Shaping a Nanobody Against Peptide Deformylase

The surface we are looking at belongs to peptide deformylase from Alphaproteobacteria. It combines a largely hydrophobic pocket, a glutamate-rich strand and a polar loop. The binding changes described here, like the structures, were predicted rather than measured.

The target: MSILSLIYAPAKVLEKKAVEVKKIDNDIKNLVNNMFDTMYENNGVGLAAPQVNESLQILVMDCSNKDISLDRKVLINPRIIKQSNDYKEYEEGCLSFPDHYFTVSRPESLNVSFIDIDGNNKEFFFNGFEAVCVQHEIDHLSGTLFTSYLSRLKRQIIIKKMQKFKKNINKSI

The starting nanobody: EVQLVESGGGLVQAGGSLRLSCVASGITSRPIEQAWYRQPPGNERDWVATIFGLFKQYADSVKGRFTVSRDNAKNTLYLQMNSLEPEDTATYYCWDENYDIWGQGTLVTVSS

The predicted pose of the binder on its target:
Amino acid sequence: MSILSLIYAPAKVLEKKAVEVKKIDNDIKNLVNNMFDTMYENNGVGLAAPQVNESLQILVMDCSNKDISLDRKVLINPRIIKQSNDYKEYEEGCLSFPDHYFTVSRPESLNVSFIDIDGNNKEFFFNGFEAVCVQHEIDHLSGTLFTSYLSRLKRQIIIKKMQKFKKNINKSI
Amino acid sequence: EVQLVESGGGLVQAGGSLRLSCVASGITSRPIEQAWYRQPPGNERDWVATIFGLFKQYADSVKGRFTVSRDNAKNTLYLQMNSLEPEDTATYYCWDENYDIWGQGTLVTVSS
Repeated sequence: MSILSLIYAPAKVLEKKAVEVKKIDNDIKNLVNNMFDTMYENNGVGLAAPQVNESLQILVMDCSNKDISLDRKVLINPRIIKQSNDYKEYEEGCLSFPDHYFTVSRPESLNVSFIDIDGNNKEFFFNGFEAVCVQHEIDHLSGTLFTSYLSRLKRQIIIKKMQKFKKNINKSI
Repeated sequence: EVQLVESGGGLVQAGGSLRLSCVASGITSRPIEQAWYRQPPGNERDWVATIFGLFKQYADSVKGRFTVSRDNAKNTLYLQMNSLEPEDTATYYCWDENYDIWGQGTLVTVSS
């Protein structure tokens, strides 16, 4: 178990398209385990690899509502294959933007194809809060931040606030 | 034993503000989904706002006026209510999805 350092915006790794995973080896499996530990430590329900400085198409989720430990999902090389025409608004936060929330409109439901941690091809249907979570994390893998839904002026304001935040934290690796 | 206790209700004039708190005790798991509901006098309990991890959703009637938030260090869920209207008069309840439990409620009365 290892808690990884979060990458806070602005950062280039968050803004570029992540690289496909070609082989699921022990390094990938260790990264996934550490991503779950990091997600839980920060009270998140999802985390994308770029948020821990890994430019790989990996996301993890645990949106369990009743059994806290057992609804872990690992999505490697995820691809949206179908999405609803109906949209829903959520106010979204992000571990890479502490204390910032923005309203985002997203499809209510979607189907996602991906490779699981065992290398098996999977397709899963997401709705409700899981749908907003998985779409938020997939955006990270494309280098799309939820601030892209804001006007250019609002984005500049948030980036300035984040630069001040990063200056003030006394975190080193 | 898990218990939720709401506080912060009271009498306020229209246009005013209140902040409700919901303190959780006896929680042994991380909170994922918690919500505020309200029951106006003589009516059924209505959903107000939900927090789910880092995602939030609001009833249309309160969007832009109410803000839900959570302080994990204090095990406390908050509801900041601004620009209150007489129609916001209700008993407000917090709810935790993991334990499927409710608090006993706190009364908010908004006078015109």

Numbering is sequential along each chain, not by an antibody scheme. At the start, the binder's CDR2 set F55 in the pocket formed by target V45, E92, F129, V132, C133 and H136, while binder L54 and K56 made backbone hydrogen bonds to target G93 and E91. From CDR1, R30 bonded to the target backbone, and CDR3 rested against target N65. Every mutation was made in the binder, on the best version so far, the working design.

Step one combined L54F, F55W and E97K, and predicted affinity was lower. F54 traded target C94 for N43, W55 lost target F129, and K97 let go of target N65. The larger rings may have fitted less well, although no mutation was tested alone.

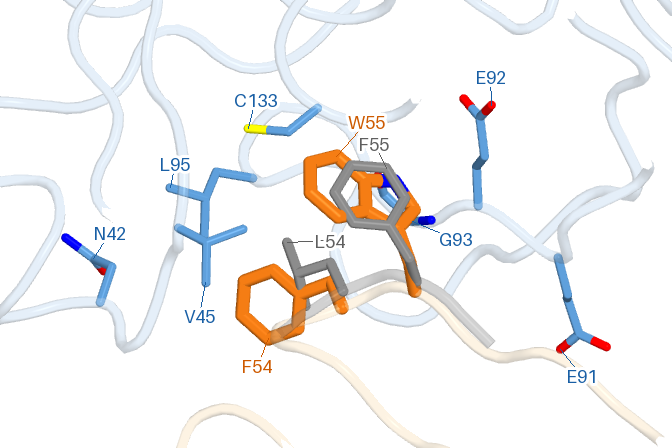
F55W and L54F near target V45, G93 and C133, with old side chains gray, new ones orange and target residues blue. Here and below, any dashes link polar atoms that lie close in one sampled model; the text counts only contacts that most of the models share.

In step two, F55R, E97T and N98D were strongly disfavored by the calculation. The binder could not be placed reliably. Burying arginine's charge among hydrophobic residues is one plausible cause.

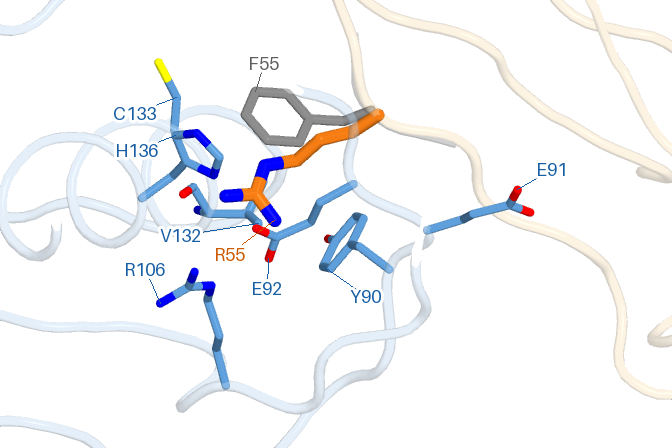
F55R, overlaid on the earlier pose, near target E92, V132 and H136.

Step three, with F52Y, L54I and F55Y, underperformed badly in silico. Again no dependable complex emerged. Both phenylalanines had lain against target V45 and F129, where added hydroxyls might have lacked hydrogen-bond partners.

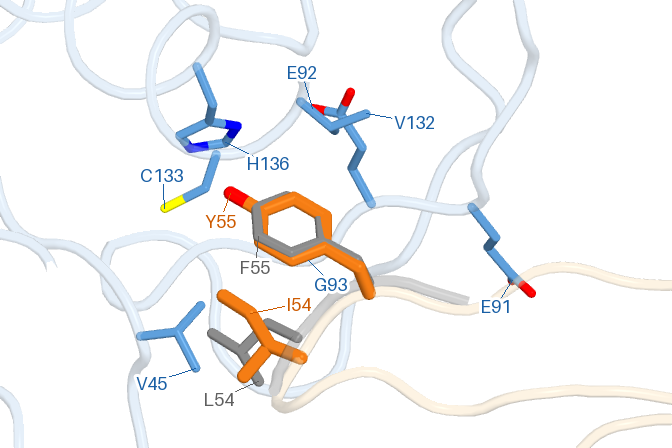
F55Y and L54I beside target V45, G93 and H136.

Step four introduced E33M and Q57A, and predicted affinity was higher. Binder E33 had only grazed target F129, whereas methionine packed against it. A57 kept glutamine's contact with target Y90 and also reached F129. Nonpolar side chains probably suited this aromatic patch, and both entered the working design.

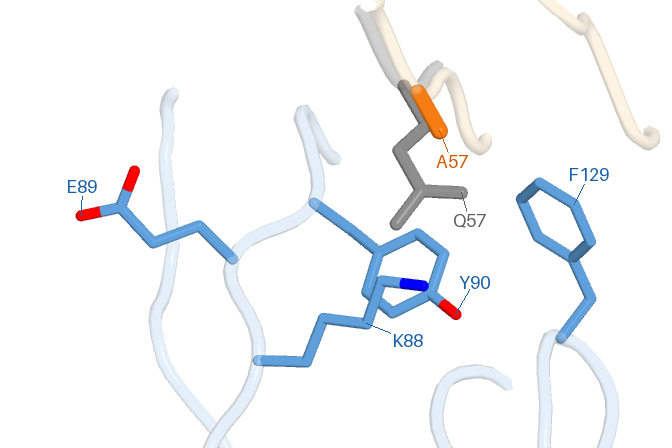
Q57A beside target Y90 and F129.

F52V, L54I and K56Y, in step five, were predicted to be severely damaging. With no trustworthy pose, we can only infer why. Valine may have been too small to span target V45, C63 and F129, and tyrosine removed a positive charge beside target E91.

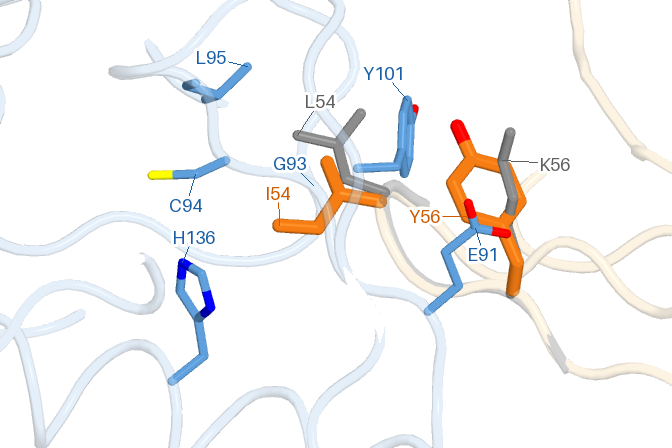
L54I and K56Y, overlaid on the earlier pose, near target E91, G93 and Y101.

Step six brought S29H, M33E and G53A, which left predicted affinity about the same. Binder residue 29 shifted from target D67 to K66, residue 33 largely withdrew from target F129, and A53 met target V45. Gains and losses may have cancelled, and nothing was carried forward.

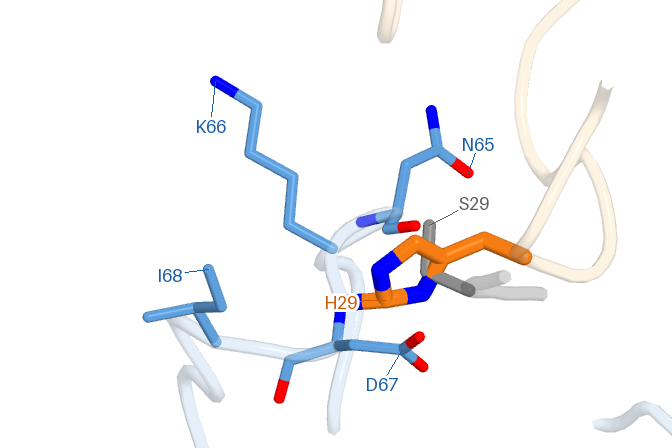
S29H near target K66 and D67.

With T28F, G53L and Y99F, step seven was expected to give a much weaker binder. Neither phenylalanine found a lasting contact. L53 reached target V45, but binder R30 lost its packing against target Y40 and its bonds to the backbone of G44 and D62. Added bulk may have displaced the arginine.

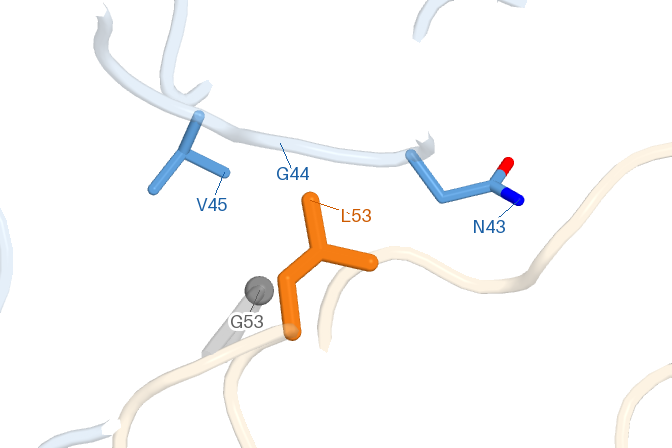
G53L beside target N43, G44 and V45.

Step eight paired F55I with N98G, and they were predicted to be tolerated, with no clear gain. Isoleucine kept target F129, V132 and C133 and added Y90, but gave up V45, E92 and H136. G98 eased away from target N65, while binder T28 and S29 bonded to target D67 and binder Y99 met target I68. These loop contacts perhaps offset a less well filled pocket. The working design stayed.

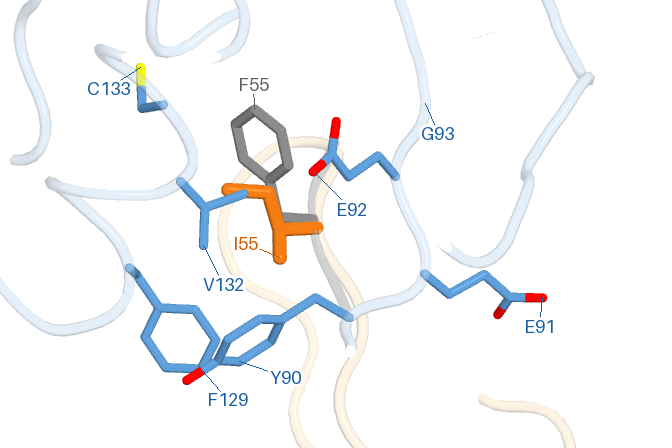
F55I among target Y90, F129, V132 and C133.

In step nine, I32V, M33E and N98G outperformed the working design in silico. V32 retained target V45 and S64 and added C63, while E33 gave up most contact with target F129. G98 again loosened from target N65 as binder S29 bonded to target D67 and binder Y99 met target I68, suggesting that glycine let the loops settle differently. All three were kept.

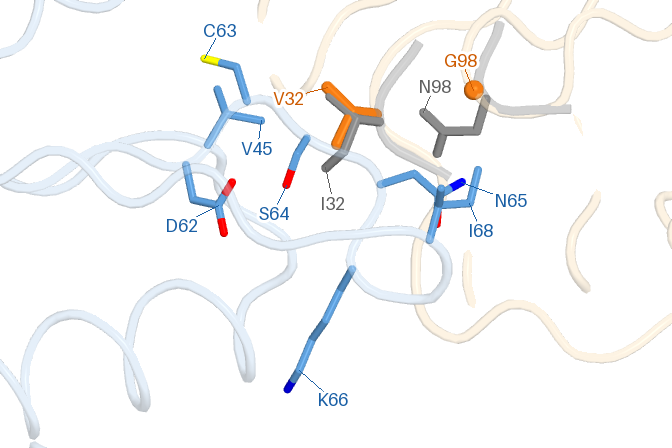
I32V and N98G near target C63, N65 and I68.

Step ten tried R30M and F52L, and predicted affinity was far lower. Leucine preserved phenylalanine's partners, but methionine touched only target N43, abandoning Y40 and the backbone of G44, D62 and S64. Its side chain cannot donate arginine's hydrogen bonds, making it the likelier culprit.

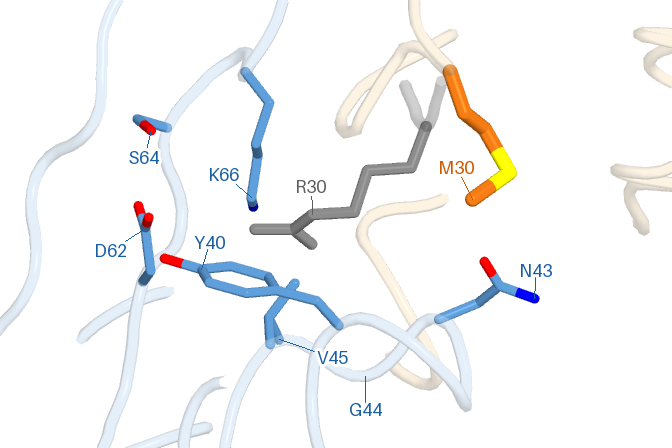
R30M near target Y40, G44, D62 and S64.

The calculation disfavored step eleven's G53K, F55Y and Y99H. K53 gained a hydrogen bond to target N43, but Y55 lost target H136 and H99 lost target I68. Binder R30 also parted from target Y40 and G44, echoing what had happened when position 53 held leucine.

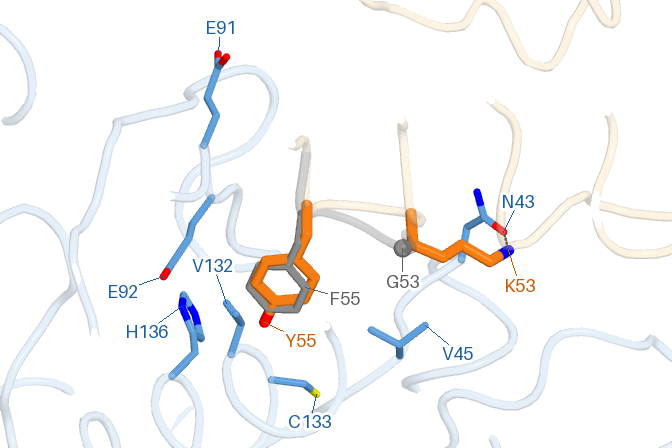
F55Y and G53K near target N43, V45 and H136.

Step twelve combined R30Q, F55L and Y58L, which were predicted to be highly damaging. No convincing binding mode remained to inspect. The replaced residues had held the target's backbone, its pocket and its E91, so several anchors may have weakened together.

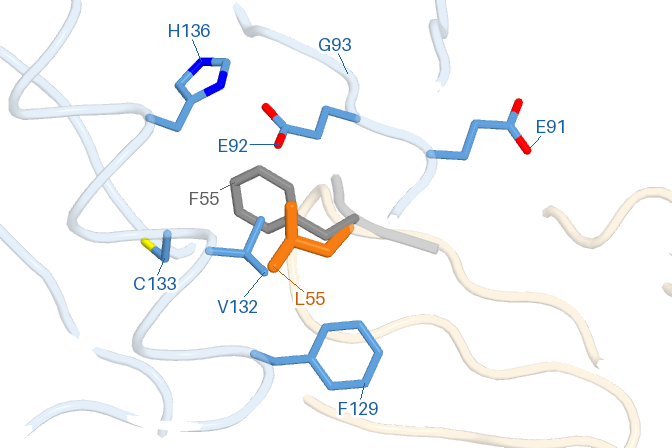
F55L, overlaid on the earlier pose, among target F129, V132 and H136.

After S29T and Y58K in step thirteen, predicted affinity was essentially unchanged. T29 kept serine's bonds to target D67, added one to its backbone and packed against target K66. K58 replaced tyrosine's hydrogen bond and packing at target E91 with a salt bridge. Such polar contacts compete with water, which may explain the lack of gain. Neither mutation was retained.

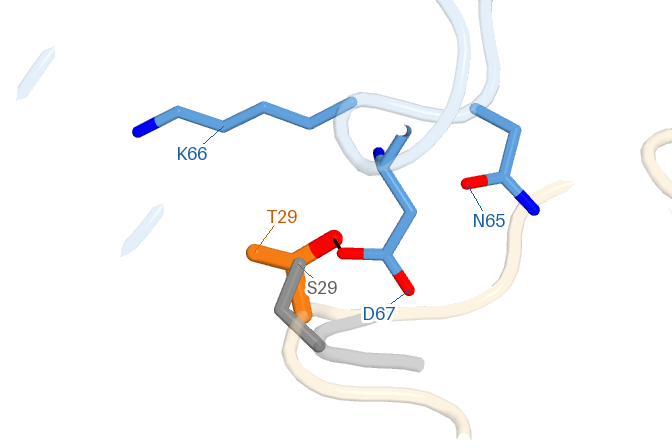
S29T beside target N65, K66 and D67.

Step fourteen, with E97K and G98D, was expected to yield a stronger binder. D98 packed against target N65, which glycine had only brushed, and the backbone of binder R30 gained a bond to the same asparagine. Position 97 had no stable partner before or after, so contacts do not explain any contribution from it. Both mutations joined the working design.

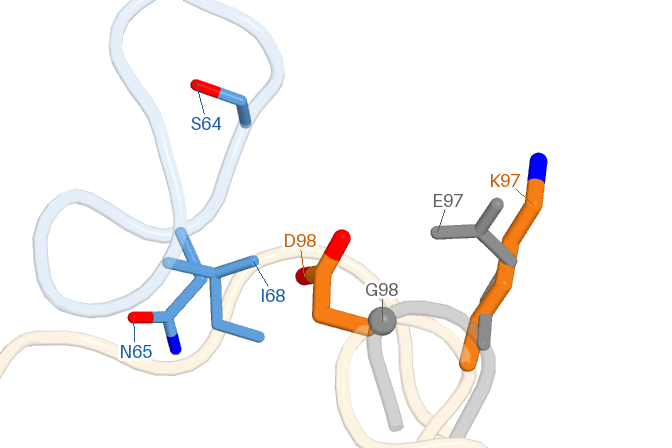
G98D and E97K with target S64, N65 and I68.

In step fifteen, L54F, Y58H and D98N underperformed in silico. F54 kept its backbone bond to target G93 but again lost C94, this time touching N43 and G44. H58 still bonded to target E91 without packing against it, and N98 stayed on target N65. Poorer CDR2 packing is a reasonable guess.

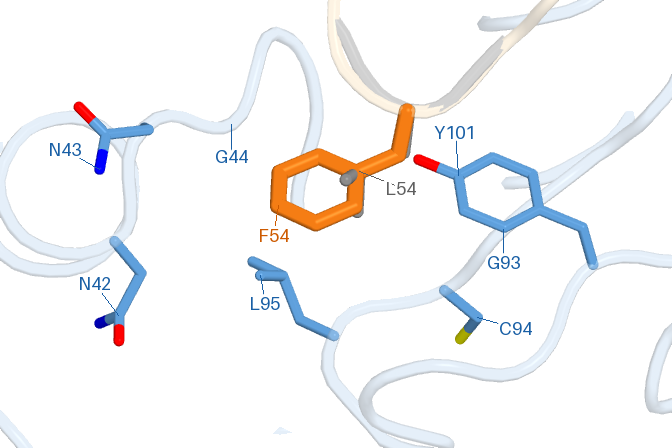
L54F among target N43, G93, C94 and L95.

Step sixteen introduced G53P and Y99H, and predicted affinity was much lower. P53 pressed against target V45 and H99 stayed on target I68. Despite new contacts elsewhere, binder T28 and S29 lost hydrogen bonds to target D67. Proline's rigid backbone may have altered how the loops sat.

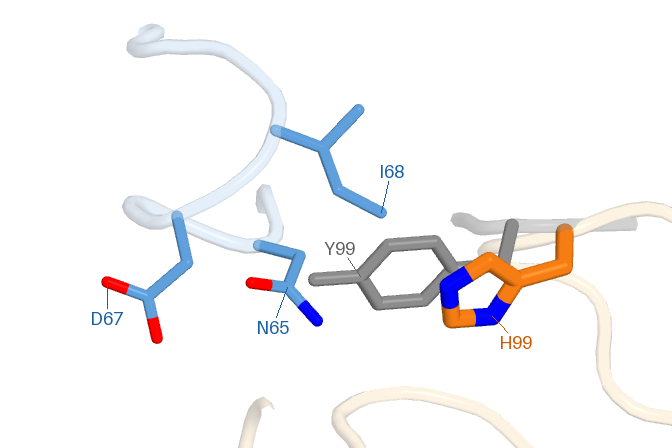
Y99H near target N65, D67 and I68.

The best design was therefore the one from step fourteen, carrying I32V, Q57A, E97K and N98D relative to the start. Its predicted affinity was far higher than the starting nanobody's, and its interface was modelled with confidence.

Its sequence: EVQLVESGGGLVQAGGSLRLSCVASGITSRPVEQAWYRQPPGNERDWVATIFGLFKAYADSVKGRFTVSRDNAKNTLYLQMNSLEPEDTATYYCWDKDYDIWGQGTLVTVSS

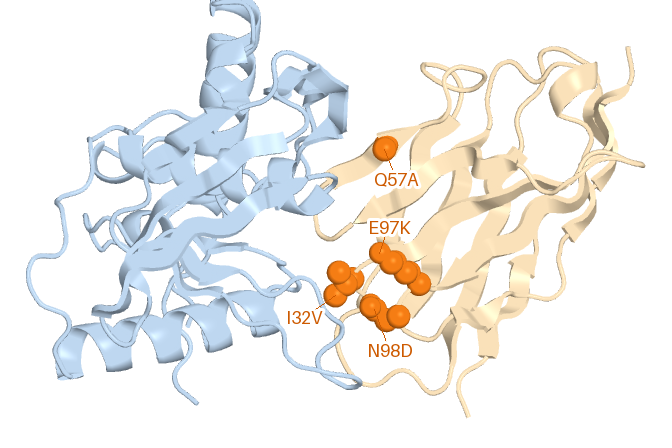
The final complex, with the target pale blue, the binder pale orange and the changed side chains as orange spheres.

So what does this target want? Mutations always came in groups, so the lessons for single positions are inferences. The predictions favored a hydrophobic CDR2, with binder F52 against target V45 and F129, L54 beside target C94, F55 in the pocket and a small A57 against target Y90 and F129. Binder L54 and K56 supplied backbone hydrogen bonds, and either tyrosine or lysine at position 58 could engage target E91.

Along the target's loops, they favored binder R30 donating hydrogen bonds to the backbone, small hydroxyl-bearing residues at 28 and 29 facing target D67, a compact V32, and D98 and Y99 against target N65 and I68. They disfavored designs that replaced binder R30 or F52, put a long side chain or proline at 53, or exchanged L54 for phenylalanine or isoleucine. At binder position 55, only isoleucine appeared in a tolerated alternative, and the predictions argued against anything larger or more polar than phenylalanine.